The target is a tail assembly chaperone from Lactobacillaceae.

Target sequence: MKITLNQKEYKLNFGVGFVIALDKQYNTELLDIEFGTGVNTMYMRLQSDNPSALYEVLKATLVGQYDLTETDFDAWVDSLESDEAYTSFFKELLTNLETRRQTGRLIANYKKVLNDLEKNQAKKPTNK

Starting minibinder: NMFIDEIEEIIQALEGYDDSEALELAKSALRKAKEAEENGAPLEYIQHYQVAAAQIYYKARNQ

The two are predicted to dock like this:
């Protein structure tokens, strides 16, 4: 998966450096929690076409390659051919996260927990 | 807050497992989520604590 920034093409890196970069964004203020909480947080936010989640994910995929500023991100979004190109980019990101060895299992395991909670919630009345 | 409610559900579910460390970590995530909400932190910070609690629960349930 690739992106063009300032007329140069960069390959998005979804390896361990990506996962660490997302974890550092949140884990510095939190519990000493297991690896991958950043990935799962961003996965859920990407499903809503959240532009700030897109920026943070792209920034993490470019660690060691390109320091992605908010200005560069905004320019890239504006350079896309259509709204469909923008939406398709979110879908391609989600597919990459779901199918890659280093992130796919983290997401699958998190989804199992969400499913368990949903089943339990259906058995309880909502506290007003 | 929807995410705080989900952390509370996770804690309740963890009480069914014999894993006091997981329960303490989930309770710590709840305290931090509530503190973040009180301080007006962006919603994704609160969501991050829910994600952390869910991963603690998954680990405990799969021992």
């Amino acid at each position: 998966m690739k992106i063009t920034l300032n007329q140069k093409e960069y390959k998005l890196n979804f390896g361990v450096g990506f996962v660490i970069a997302l974890d550092k964004q949140y884990n510095t203020e939190l519990l000493d929690i297991e690896f991958g909480t950043g990935v799962n947080t961003m996965y859920m936010r990407l499903q809503s076409d959240n532009p700030s989640a897109l920026y943070e994910v792209l920034k993490a995929t470019l660690v060691g390659q390109y320091d992605l500023t908010e200005t560069d991100f905004d320019a890239w979004v504006d350079s896309l051919e259509s709204d469909e190109a923008y939406t398709s980019f979110f879908k391609e990101l989600l597919t990459n996260l779901e199918t890659r060895r280093q992130t796919g299992r983290l997401i699958a395991n998190y989804k199992k927990v969400l499913n368990d909670l949903e089943k339990n919630q259906a058995k309880k009345p909502t506290n007003k | 807050n929807m995410f705080i409610d989900e952390i509370e559900e996770i804690i309740q579910a963890l009480e069914g497992y014999d894993d006091s460390e997981a329960l303490e970590l989930a309770k710590s995530a709840l305290r931090k989520a509530k503190e973040a909400e009180e301080n007006g932190a962006p919603l994704e910070y609160i969501q991050h604590y829910q994600v952390a609690a869910a991963q603690i629960y998954y680990k405990a349930r799969n021992q």

Every structure here, like every gain or loss in binding, is a computed estimate rather than a measurement.

## Variant 1

Problem: Going by predicted binding, would we regret ordering the binder swaps S28E, E44K and Y57F?

Solution: No, predicted binding improves, and this becomes the current lead. On binder helix 3, K44 still lies against target Y26 and R45 and adds a salt bridge to target E56, which may outweigh the nearby positive charge of R45. Binder E28 only grazes target L30, which binder K32 lets go, and F57 keeps the contact with target V113. No single swap can claim the gain.

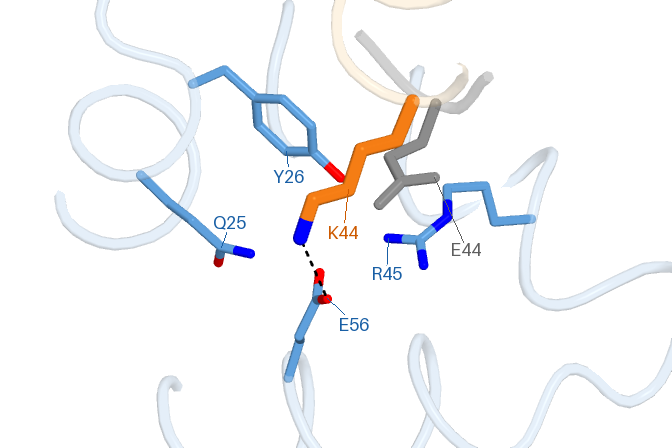
E44K beside target Y26, R45 and E56, with the old side chain gray, the new one orange and the target residues blue. Dashes in these pictures mark polar contacts in a single prediction; the discussion ignores those that don't recur across predictions.

## Variant 2

Problem: How does predicted binding shift, if at all, with H48A and Y58E?

Solution: It shifts upward, and both swaps carry forward. Binder A48 keeps target Y26 but gives up T37 and T41, while E58 loses a hydrogen bond to target N109. Those losses hardly explain a gain. Perhaps it comes from helix 2, where binder E24 and L25 now settle onto the target loop around L31.

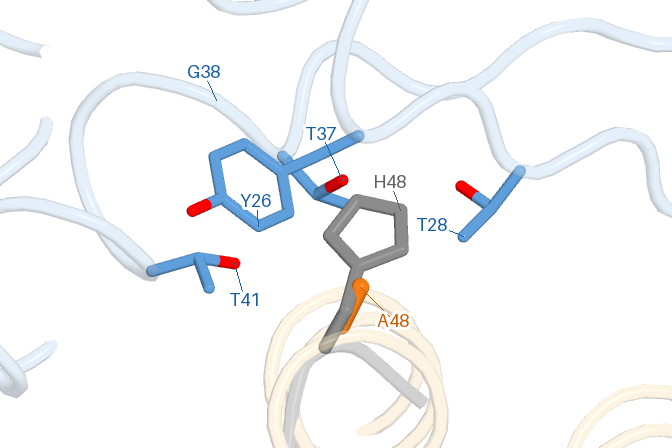
H48A near target Y26, T37 and T41.

## Variant 3

Problem: Before E28L, A52W and A54V go on the order sheet, do they hurt predicted binding?

Solution: Yes, severely, and no reliable bound structure emerges. In the current lead, binder E28 rests on target L30 and L31, A52 skims target F35 and T37, and A54 meets target Y110. Enlarging two alanines on helix 3 may crowd the interface.

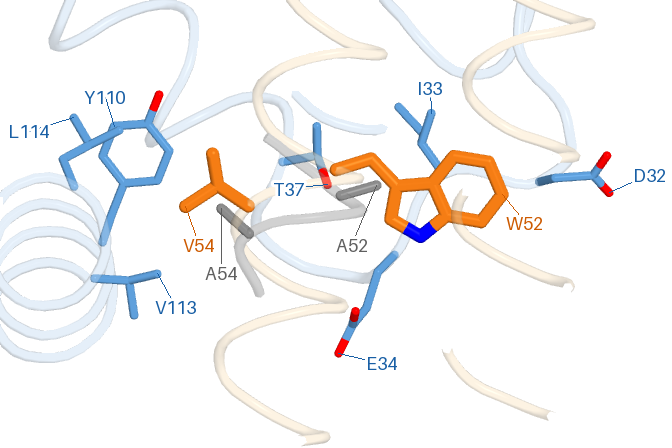
A52W and A54V with target I33, T37 and Y110.

## Variant 4

Problem: Would E9Q, A48M and Y49F be an order to regret?

Solution: Probably, since modelled binding is far worse and the binder's placement becomes uncertain. Beforehand, binder E9 hydrogen-bonds to target Q121, A48 touches target Y26, and Y49 covers target T28 and L30. Methionine may overfill position 48, though the lost charge or hydroxyl could also matter.

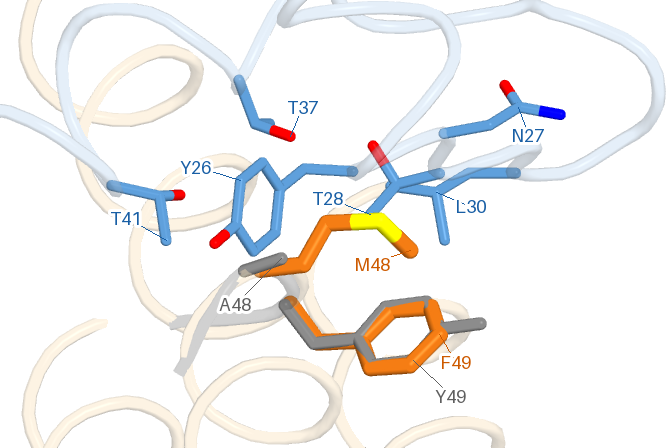
A48M and Y49F overlaid on the current lead's pose, near target Y26, T28 and L30.

## Variant 5

Problem: Which way, if any, do Y49P and E58K move predicted binding?

Solution: Sharply downward, with no dependable complex. Proline removes the binder ring that lies on target T28 and L30 and, lacking a backbone NH, probably disrupts helix 3. E58K also reverses a charge beside target N109 and V113.

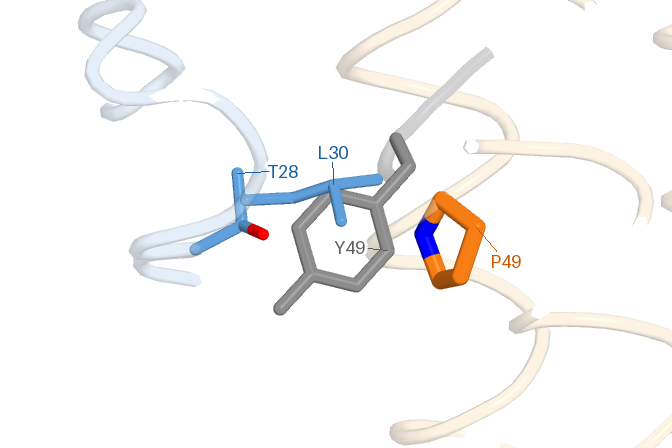
Y49P next to target T28 and L30.

## Variant 6

Problem: Before we order E28V and R61E, should we expect them to harm binding?

Solution: Yes, predicted binding suffers greatly, and the pose is unresolved. Binder R61 forms a salt bridge with target D116 in the current lead, so glutamate there would plausibly be repelled. Valine, a poor helix former, may also be a weak substitute for binder E28 against target L30 and L31.

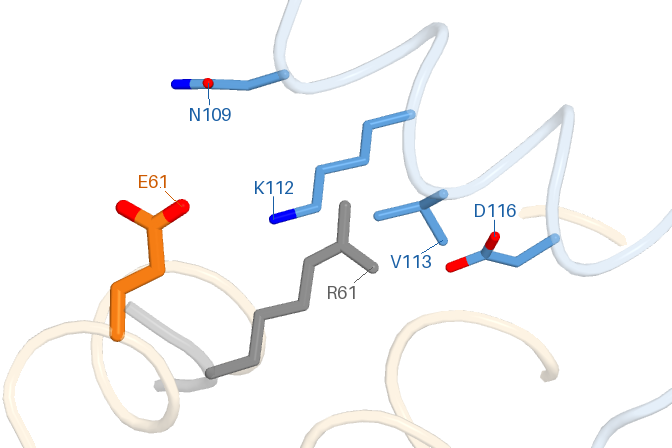
R61E with target K112, V113 and D116.

## Variant 7

Problem: Would we be sorry to have ordered E24K, K32F and F57A?

Solution: Probably, as computed binding falls steeply and no trustworthy pose remains. The original binder residues touch target L31, L30 and V113, respectively. Alanine likely leaves hydrophobic V113 less covered, but the two swaps on helix 2 may share the blame.

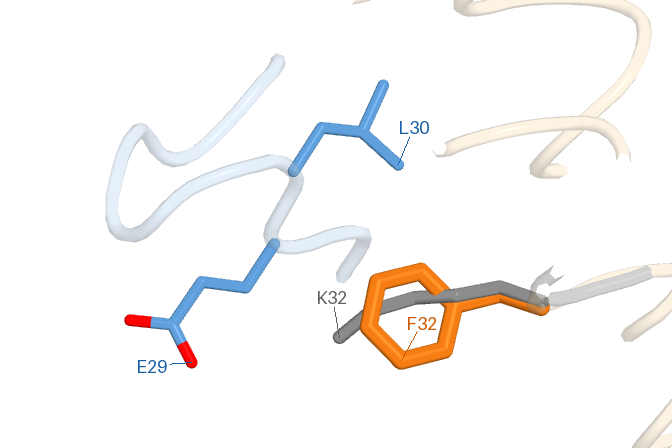
K32F overlaid on the current lead's pose, beside target E29 and L30.

## Variant 8

Problem: Can you tell how binding shifts, if it does, with E28H, F57Y and R61M?

Solution: It is predicted to drop a long way, leaving no clear docking. Methionine cannot keep binder R61's salt bridge to target D116, and histidine changes what faces target L30 and L31. Tyrosine at 57 already meets target V113 in the starting design, making it a less likely cause.

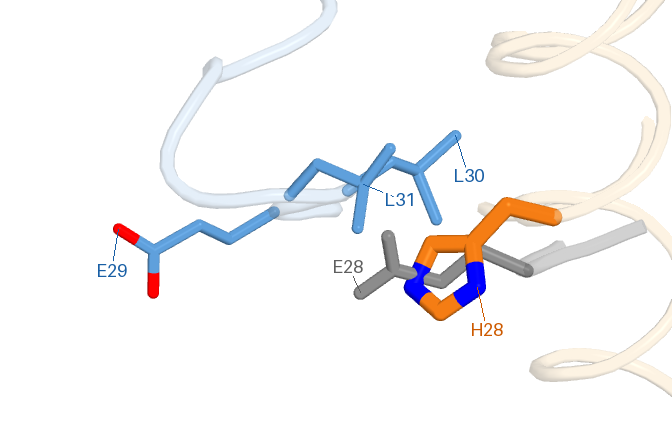
E28H overlaid on the current lead's pose, near target L30 and L31.

## Variant 9

Problem: Before V51D and Q55A join the order, do they cost us any predicted binding?

Solution: Yes, a great deal, and the binder cannot be placed reliably. Binder V51 nestles among target T37, N40, T41 and Y110, where burying a charged aspartate is probably costly. Alanine also cannot make binder Q55's hydrogen bond to target N40.

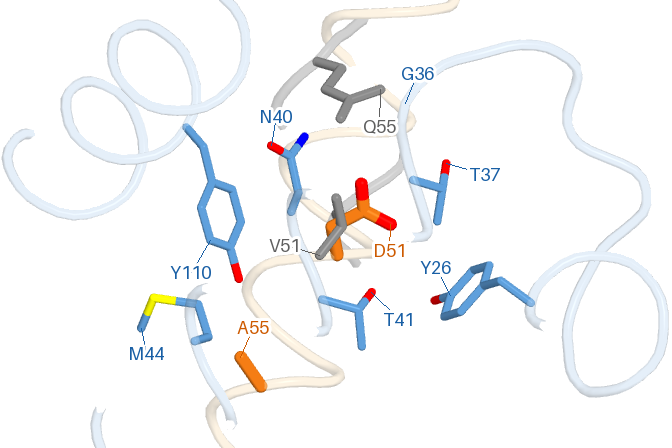
V51D and Q55A among target T37, N40, T41 and Y110.

## Variant 10

Problem: Are L25K and K32R swaps we would regret ordering?

Solution: Probably, because predicted binding gets worse. Binder L25 lies against target L30, L31, I33 and F35, whereas lysine finds no lasting contact with this hydrophobic loop. Binder E24 and E28 lose their hold too. Arginine at 32 trades contact with target L30 for a hydrogen bond to the target E29 backbone, apparently too little to compensate.

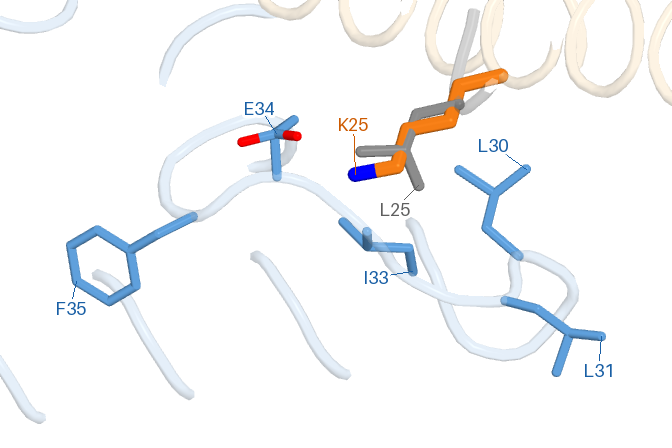
L25K beside target L30, L31, I33 and F35.

## Variant 11

Problem: What shift in predicted binding, if any, follows E9L, I10M and E58Y?

Solution: An upward one, making this the current lead. Binder Y58 regains its hydrogen bond to target N109, while Q50 and A54 add packing against target Y110 and V113, respectively. On helix 1, M10 keeps the contact with target L117, and L9 gives up a hydrogen bond to target Q121 for a glancing touch. The tyrosine may help, but variant 2 improves while losing it, so its share is uncertain.

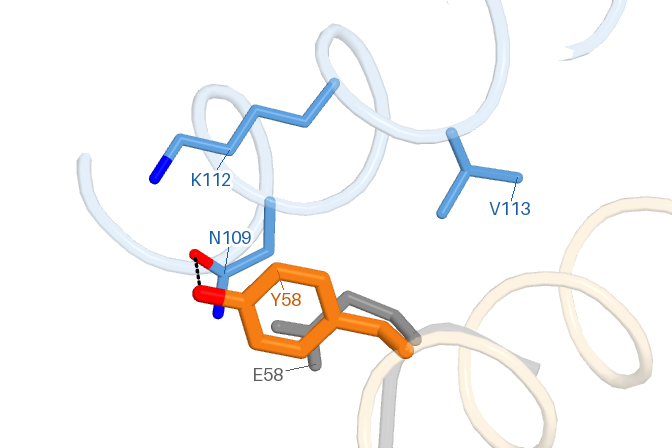
E58Y with target N109, K112 and V113.

## Variant 12

Problem: Before we write down E24A and A52M, do they hurt modelled binding?

Solution: Yes, badly. Binder position 24 loses target L31, and position 52 moves from target F35 to T37. Binder L25 also loses target L30, I33 and F35, suggesting that the longer methionine pushes the loop away.

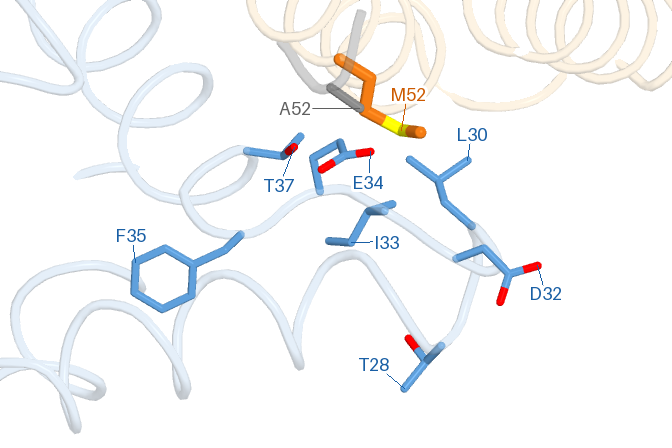
A52M near target L30, I33, F35 and T37.

## Variant 13

Problem: Would ordering L25K with Q55S leave us with regrets?

Solution: Probably, for predicted binding is much weaker, with no settled pose. Lysine again replaces the leucine that holds the target's hydrophobic loop. Serine may also be too short to keep binder Q55's hydrogen bond, now made to the target G36 backbone.

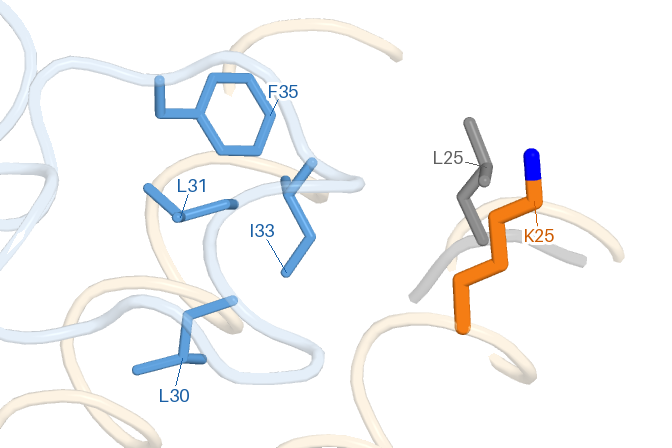
L25K with target L30, L31, I33 and F35.

## Variant 14

Problem: How, if at all, does computed binding respond to Q50Y and R61H?

Solution: It shifts downward. Binder Y50 reaches target M44 but loses glutamine's hydrogen bond to target Y110, which also slips away from binder V51 and A54. Binder H61 offers target D116 a hydrogen bond in place of a salt bridge. Either trade could explain the decline.

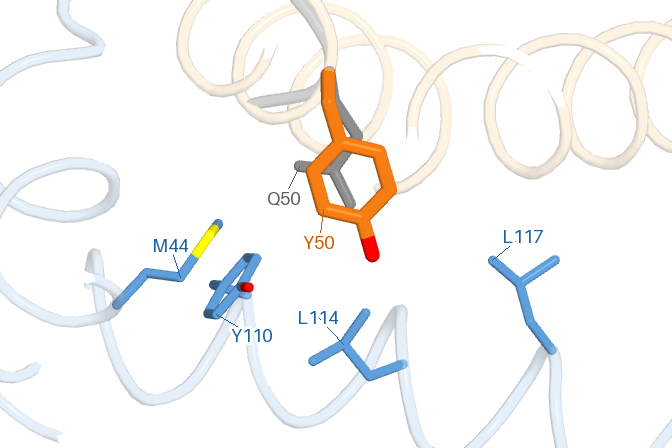
Q50Y beside target M44 and Y110.

## Variant 15

Problem: Before E6K, Y49L and A54I are ordered, do they set predicted binding back?

Solution: Yes, a long way. Binder position 6 loses target L117, and position 49 loses target L30. Binder I54 still touches target Y110 and V113, but the pose shifts, perhaps to fit its bulk, and binder F3 takes over from M10 against target L117.

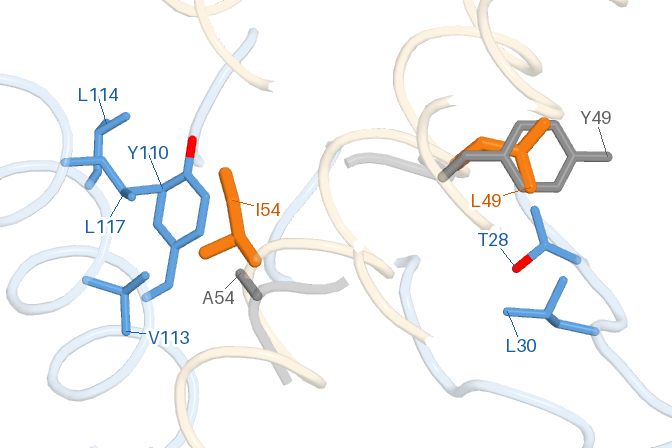
A54I and Y49L with target T28, L30, Y110 and V113.

## Variant 16

Problem: Is L25K with K44E something we would regret ordering?

Solution: Probably, as expected binding is far poorer and no convincing complex forms. Binder L25's hydrophobic side chain is gone again, and glutamate cannot keep K44's salt bridge to target E56. All three variants containing L25K fall behind, although none tests it alone.

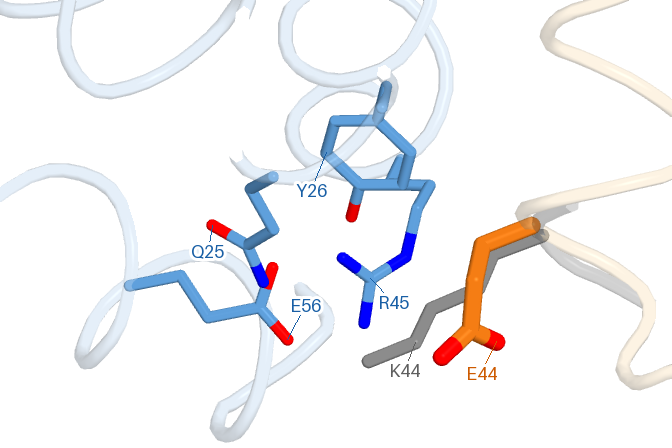
K44E overlaid on the current lead's pose, near target Y26, R45 and E56.

## What the target wants

The best design is variant 11, predicted to bind far better than the start. It carries E9L, I10M, S28E, E44K, H48A and Y57F.

Final sequence: NMFIDEIELMIQALEGYDDSEALELAKEALRKAKEAEENGAPLKYIQAYQVAAAQIFYKARNQ

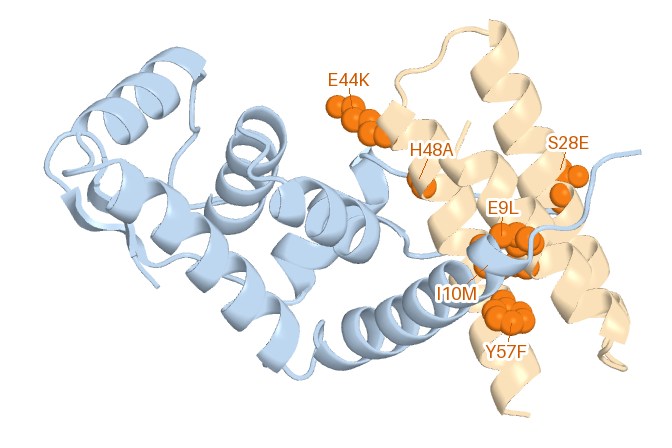
The final complex, with the target pale blue, the binder pale orange and side chains that differ from the start as orange spheres.

Because the swaps come in groups, preferences at single positions are inferences. The predictions favor hydrophobic binder residues at four sites: L25 on the target loop from L30 to F35, Y49 on target T28 and L30, V51 among target T37, N40, T41 and Y110, and an aromatic residue at 57 on target V113. Binder E24 and E28 add contact with the loop, and M10 meets target L117. Small alanines at binder positions 48, 52 and 54 appear to let helix 3 sit close.

Around this core, the predictions favor positive binder K44 and R61 opposite target E56 and D116, and hydrogen bonds from binder Q50, Q55 and Y58 to target Y110, G36 and N109, respectively. They disfavor variants that put charge at binder position 25 or 51, enlarge the three alanines, place proline in helix 3 or give up either salt bridge.